Designing a minibinder for a Bacteroides four helix bundle protein

The target is a four helix bundle protein from Bacteroides, and the chain shown may be just one domain of it.

Target sequence: MAAHSFEDLVVWQKAHQYVITVYIMTKQYPKEEMFGLVNQLRRAAASITANIAEGFVRTGNREKLRFYNISQGSLEETKNFLILSKDLGYISSSVKDDLYAQASVIGKMLNAYCRELSKTI

Starting binder, 70 residues: MSKEQDYIDAAIQLLEYFPPDNIADMSEDELRDFAVQFFEENELADLLEENPDEIFSRFFAIADKRRRAR

The predicted pose of the binder on its target:
Amino acid sequence: MAAHSFEDLVVWQKAHQYVITVYIMTKQYPKEEMFGLVNQLRRAAASITANIAEGFVRTGNREKLRFYNISQGSLEETKNFLILSKDLGYISSSVKDDLYAQASVIGKMLNAYCRELSKTI
Amino acid sequence: MSKEQDYIDAAIQLLEYFPPDNIADMSEDELRDFAVQFFEENELADLLEENPDEIFSRFFAIADKRRRAR
């Protein structure tokens, strides 16, 4: 029913799995990317769930919206890096398409949250 | 399968957080119209078309719960 923790949010649960997949996937990137693309992609991914969690605890809808908007931005940043990862040959087209689809699902959920929050401000 | 259900579950959670003030007073027809509009506004109309019985039932349950809590 009502969520008692951000862990109860479906959008957080799906985003969390996506972040885990990104961390596992990037273990196989070239060693020279560890402080480059890997670092940037993992930071963007972790920011998705961190900002969902922070928005959840805020009591004001304007504050909630601010954090969910940051999460949206971080999600889009990960999609950019997935395209780059595929074009550099670090992941296959099949892996890129799968993760990109997962990001799109999360994005629809975040967009819905932001849209509904906007109606209350 | 699980992706489709995840969308439905997320949409219902959203309604539980931001229900219209008058949801407890809506008739079944008003609830159906609201559900259609809600899913269309959130770009989920296809899910409603594919799962109308489940989605309407969950909207009815939310309204009934709010009605009983008054």

The site is mostly helical. On the target, L9, V10, V105, M109, A112, Y113 and L117 offer largely nonpolar surface, while D8, K14, K108, R115, E116 and K119 bring charge. All structures and binding outcomes here are computed, not measured. Each candidate is made from the best design so far and compared with it. That design, called the reference, is initially the starting binder.

What happens when the binder's first helix takes two substitutions, D6I and Y7I?

Result: Predicted binding is essentially unchanged, and the reference stays. Binder position 6 gives up its salt bridge to target K14 but gains contact with M109. Position 7 keeps target V105 and loses K108. These gains and losses may offset each other.

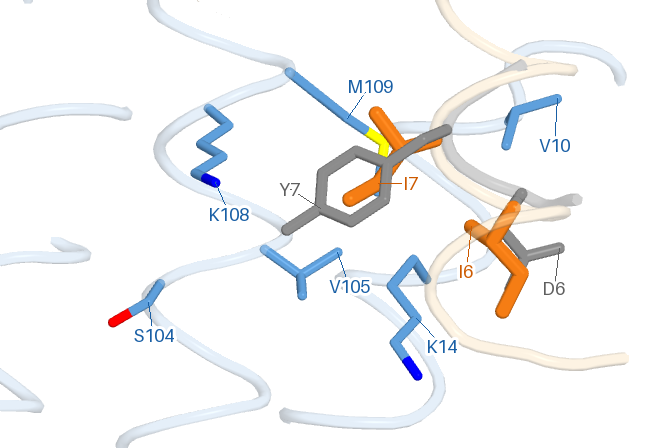
D6I and Y7I near target K14, V105, K108 and M109, with old side chains in gray, new ones in orange and target residues in blue. These views use one predicted model apiece and draw its polar contacts as dashes; the text counts only contacts that most of the models share.

What does F38Y, which adds a hydroxyl in the binder's second helix, do?

Result: The modelled interaction stays about as strong, so F38 remains. Either ring rests against target E116, and the hydroxyl finds no steady hydrogen bond to the target.

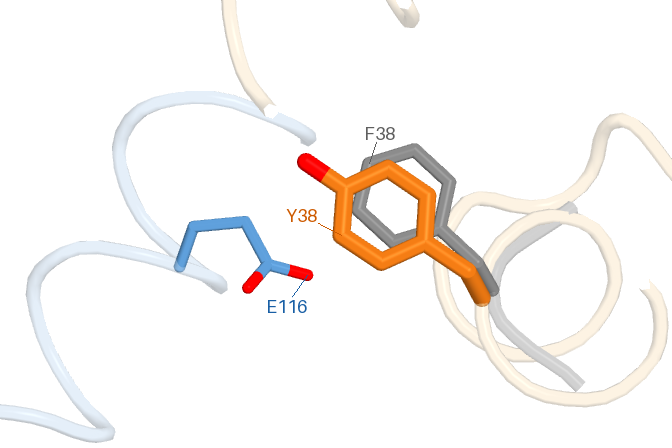
F38Y beside target E116.

How does the first helix fare with A10F, a ring in place of a methyl group?

Result: Predicted binding is greatly improved, and this candidate becomes the reference. Alanine touches target V10 and M109, whereas phenylalanine also reaches A112 and Y113. Binder F18 gains contact with target Y113 and T120 as well. The ring probably fills a nonpolar space between target helices that alanine leaves open.

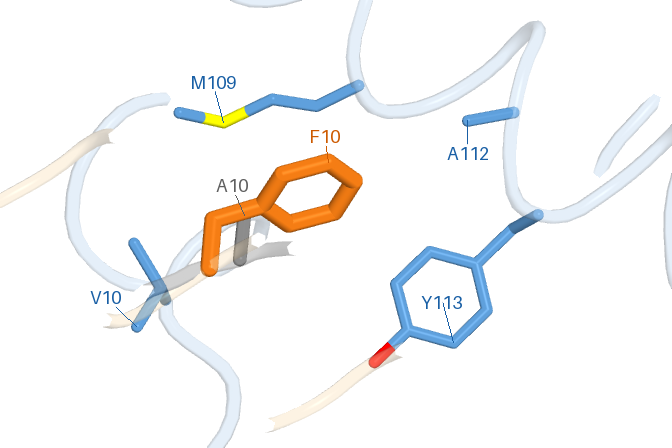
A10F among target V10, M109, A112 and Y113.

What follows from reversing two charges, with K3D in the first helix and K65E in the fourth?

Result: The pair is predicted to boost binding, and both substitutions enter the reference. Neither lysine has a steady partner on the target. Binder D3 now forms a salt bridge with target K14, while E65 stays out of contact. The bridge is a plausible cause, but neither substitution is tested alone.

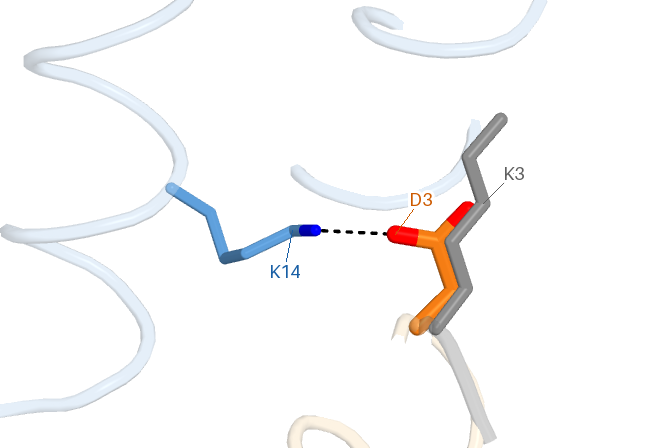
K3D beside target K14.

How does the interface respond to Y17I, at the end of the first helix?

Result: Predicted binding holds roughly level, and the reference keeps its tyrosine. Isoleucine retains contact with target Y113 and lets go of L9, which suggests that an aromatic ring is dispensable here.

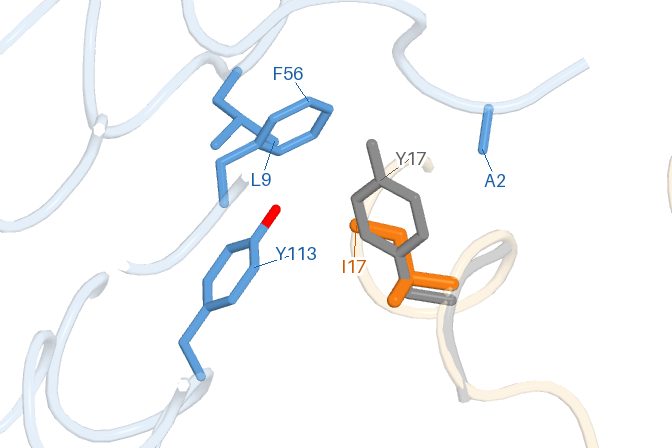
Y17I with target A2, L9, F56 and Y113.

What about V36I in the second helix together with L47D in the third?

Result: The modelled interaction gets weaker, and the candidate is set aside. Binder position 36 has no steady target contact in either form. Position 47, previously unengaged, gains a salt bridge to target K108, so the contacts do not explain the decline. One possibility is that the substitutions disturb the binder's own fold.

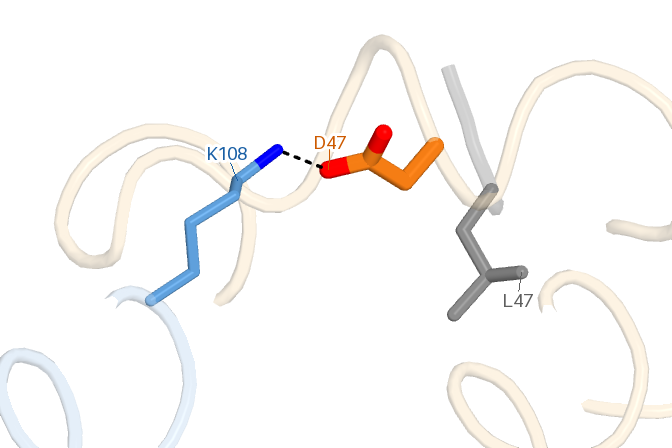
L47D beside target K108.

Suppose two binder rings become serines, through F10S and F38S. What then?

Result: Predicted binding is sharply reduced, and both phenylalanines stay. Binder S10 still touches target V10 and M109 but no longer reaches A112 or Y113. Binder S38 loses target E116, and the hydrogen bond from binder N42 to that residue disappears too. Small polar side chains probably leave this surface poorly covered, though the share of each substitution is unknown.

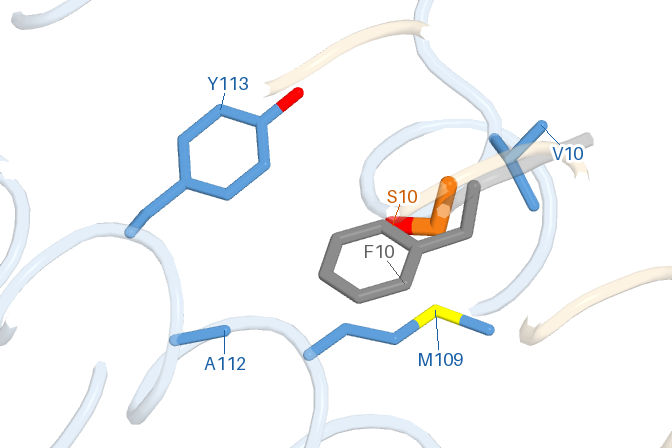
F10S with target V10, M109, A112 and Y113.

Where do D9I and F10L, neighbours in the first helix, take the design?

Result: Together they are predicted to diminish binding, so neither is kept. Binder I9 settles against target V10, which the aspartate only grazes. Binder L10 holds target V10, M109 and Y113 but misses A112. As with alanine and serine, the smaller side chain may fill this space less well than phenylalanine, although D9I could also contribute.

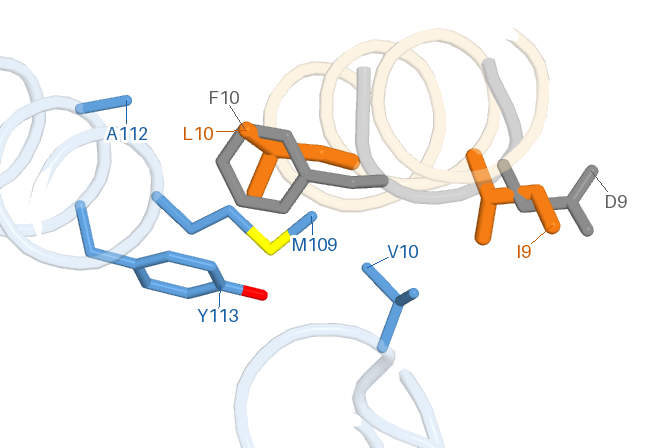
F10L and D9I near target V10, M109, A112 and Y113.

What is the effect of E41P, late in the second helix?

Result: The modelled interaction becomes far weaker, and E41 is retained. Despite lying near the like charge of target E116, the glutamate makes a salt bridge to K119 and, through its backbone, a hydrogen bond to R115. Proline keeps none of this. Lacking a backbone amide hydrogen, it may also distort the helix.

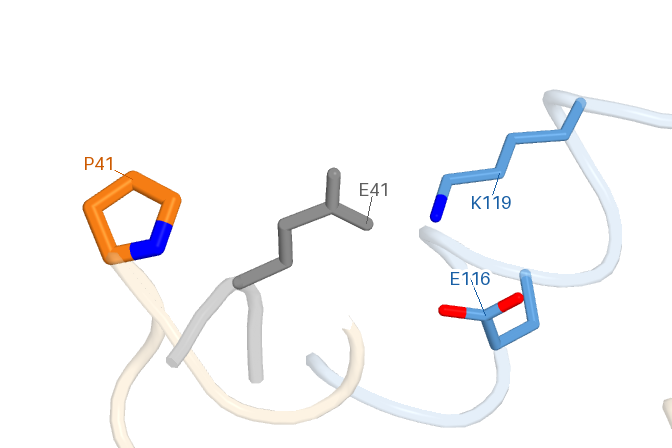
E41P with target E116 and K119.

How do Y17L and F18H play out, where the first helix runs into a loop?

Result: Predicted binding falls steeply, leaving the reference as it is. Binder L17 keeps target Y113 but loses L9, while binder H18 keeps target Y113 and L117 but loses E116. Since Y17I sheds the same L9 contact without evident cost, suspicion falls on the more polar histidine. Leucine is not isoleucine, however, so this remains an inference.

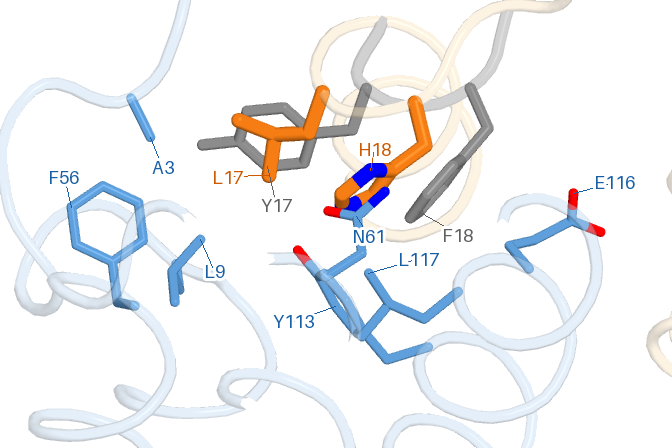
F18H and Y17L near target L9, Y113, E116 and L117.

What if Y17I is paired with Y7L, also in the first helix?

Result: The modelled interaction gets stronger, and both substitutions pass into the new reference. Binder L7 lies against target V105 and M109, as Y7 does in the preceding reference, and I17 again touches only target Y113. Nearby, binder D3 gains target V105 and binder F10 gains target V11. Because Y17I alone is neutral, the benefit probably comes from Y7L or the combination. Leucine may let the helix sit more snugly.

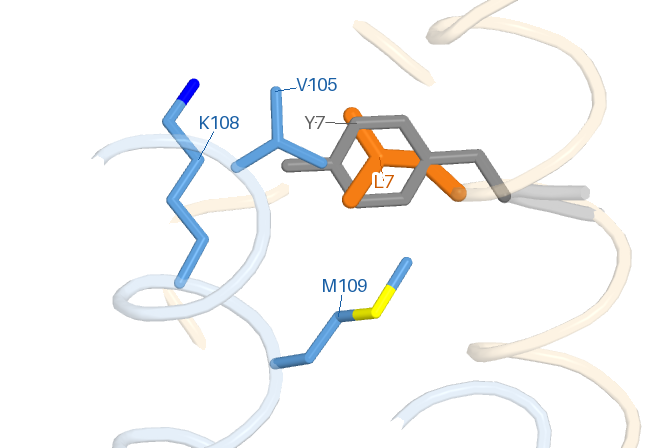
Y7L with target V105, K108 and M109.

What comes of Q13I in the first helix with N42E in the second?

Result: This candidate is predicted to diminish binding severely and is dropped. Binder Q13 hydrogen bonds to the backbone of target D8 and V10, which an isoleucine side chain cannot do. Binder E42 gains a salt bridge to target R115, but puts a negative charge beside E116, where asparagine offers a hydrogen bond. Binder F10 also loses target V10, V11 and A112. Either substitution could be responsible.

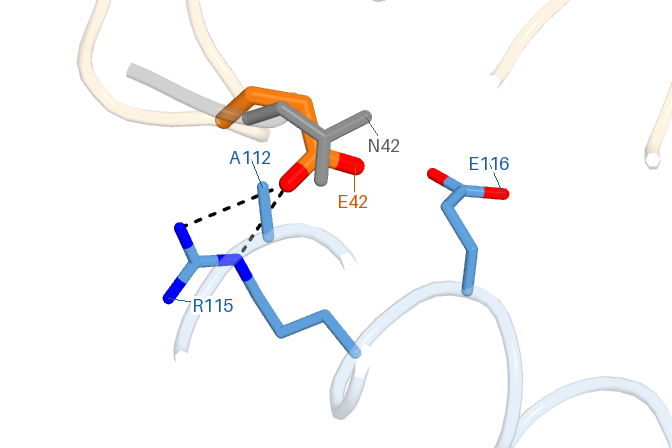
N42E with target A112, R115 and E116.

How does the first helix take two aspartates, L7D and E16D?

Result: Predicted binding is reduced, and the reference stands. Binder D7 only skims target V105 and M109, nonpolar side chains that are poor partners for a charge. The shorter D16 loses the hydrogen bond that E16 makes to the backbone of target M1. Both losses may matter.

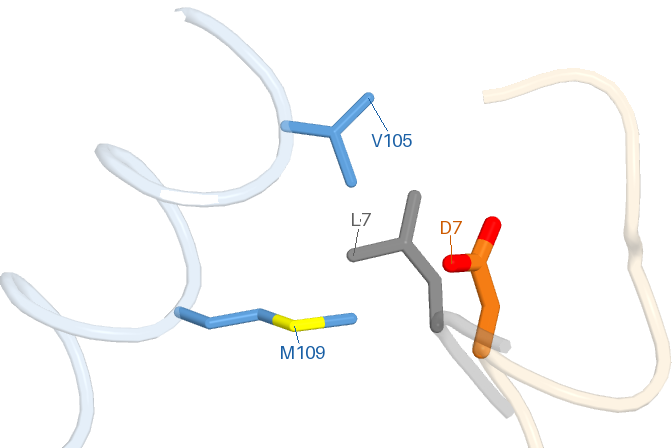
L7D near target V105 and M109.

What do D3E and D6F bring to the start of that helix?

Result: The modelled interaction weakens, so both aspartates remain. Binder E3 preserves the salt bridge to target K14 but loses V105. Binder F6 touches target V10, K14 and Q17 at the price of its own salt bridge. Since the candidate carrying D6I loses that bridge with no net change, the bridge alone may not explain this outcome.

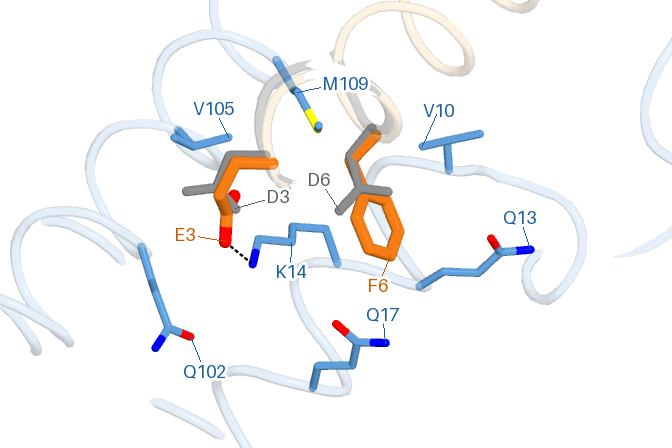
D6F and D3E near target V10, K14, Q17 and V105.

And what does a positive charge in the first helix, from L7K, do?

Result: Predicted binding is greatly reduced, and leucine stays. Lysine keeps target V105 but loses M109, while binder D3 and F10 lose target V105 and V11 respectively. A charge is probably costly to bury here, and target K14 and K108 may add repulsion.

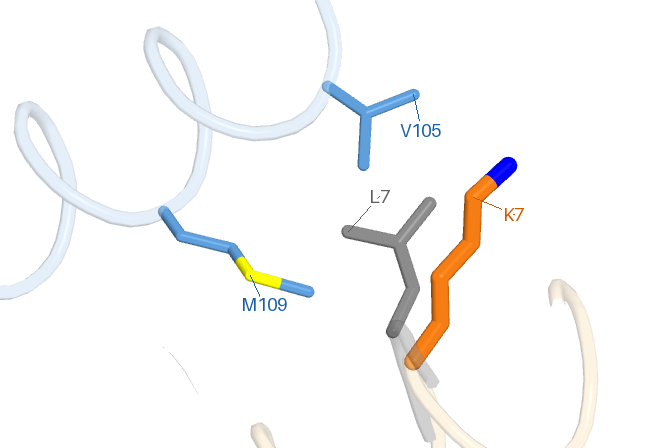
L7K beside target V105 and M109.

What happens with F18V in the loop and N42W in the second helix?

Result: The modelled interaction gets much weaker, and neither substitution is adopted. Binder F18 spans target Y113, E116, L117 and T120, of which valine reaches only T120. Binder W42 leans on target A112, R115 and E116 without asparagine's hydrogen bonds. Farther away, binder D3 loses its bridge to target K14, hinting that the pair shifts the whole binder.

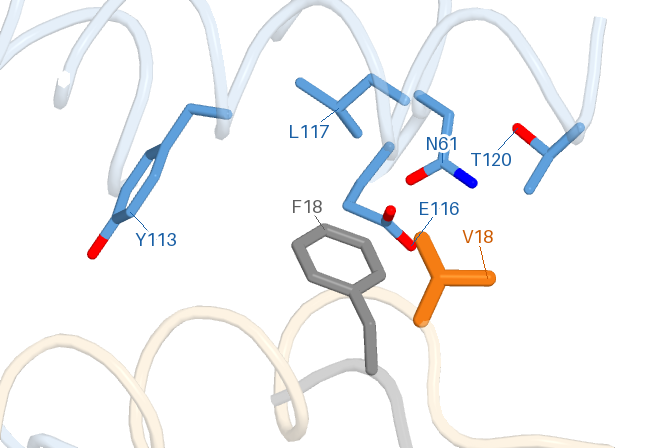
F18V with target Y113, E116, L117 and T120.

The best design overall carries K3D, Y7L, A10F, Y17I and K65E. Its predicted binding is greatly improved over the start, and its interface is modelled with confidence.

Final sequence: MSDEQDLIDFAIQLLEIFPPDNIADMSEDELRDFAVQFFEENELADLLEENPDEIFSRFFAIADERRRAR

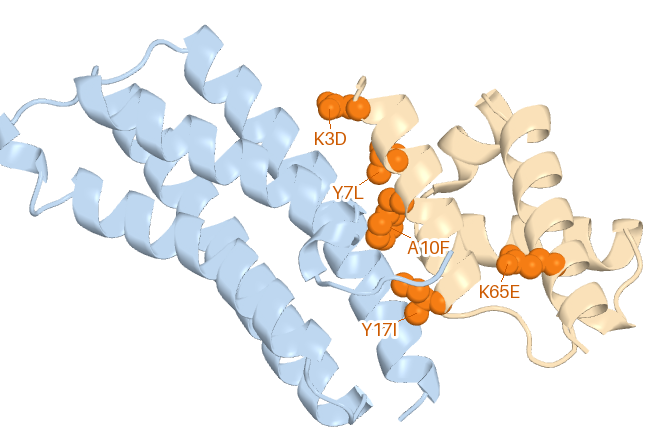
The whole final complex, with the target in pale blue, the binder in pale orange and side chains that differ from the start as orange spheres.

What, then, does this target want from a binder? The predictions favor a nonpolar face along the first helix and its loop. Phenylalanine at binder position 10 has the clearest support, spanning target V10, M109, A112 and Y113. Leucine at 7 suits target V105 and M109. Position 17 accepts tyrosine or isoleucine, and phenylalanine appears preferable at 18, judging from paired substitutions. Binder L14 shares this face but is never varied.

Around that face, the favored designs keep polar partners: binder D3 and D6 for target K14, Q13 for the target backbone, E41 for target R115 and K119, and N42 for target R115 and E116. Most of this evidence also comes from pairs. The predictions argue against a charge at binder position 7 and proline at 41 and, more tentatively, against smaller side chains at 10 and 18 or giving up the side-chain hydrogen bonds at 13 and 42.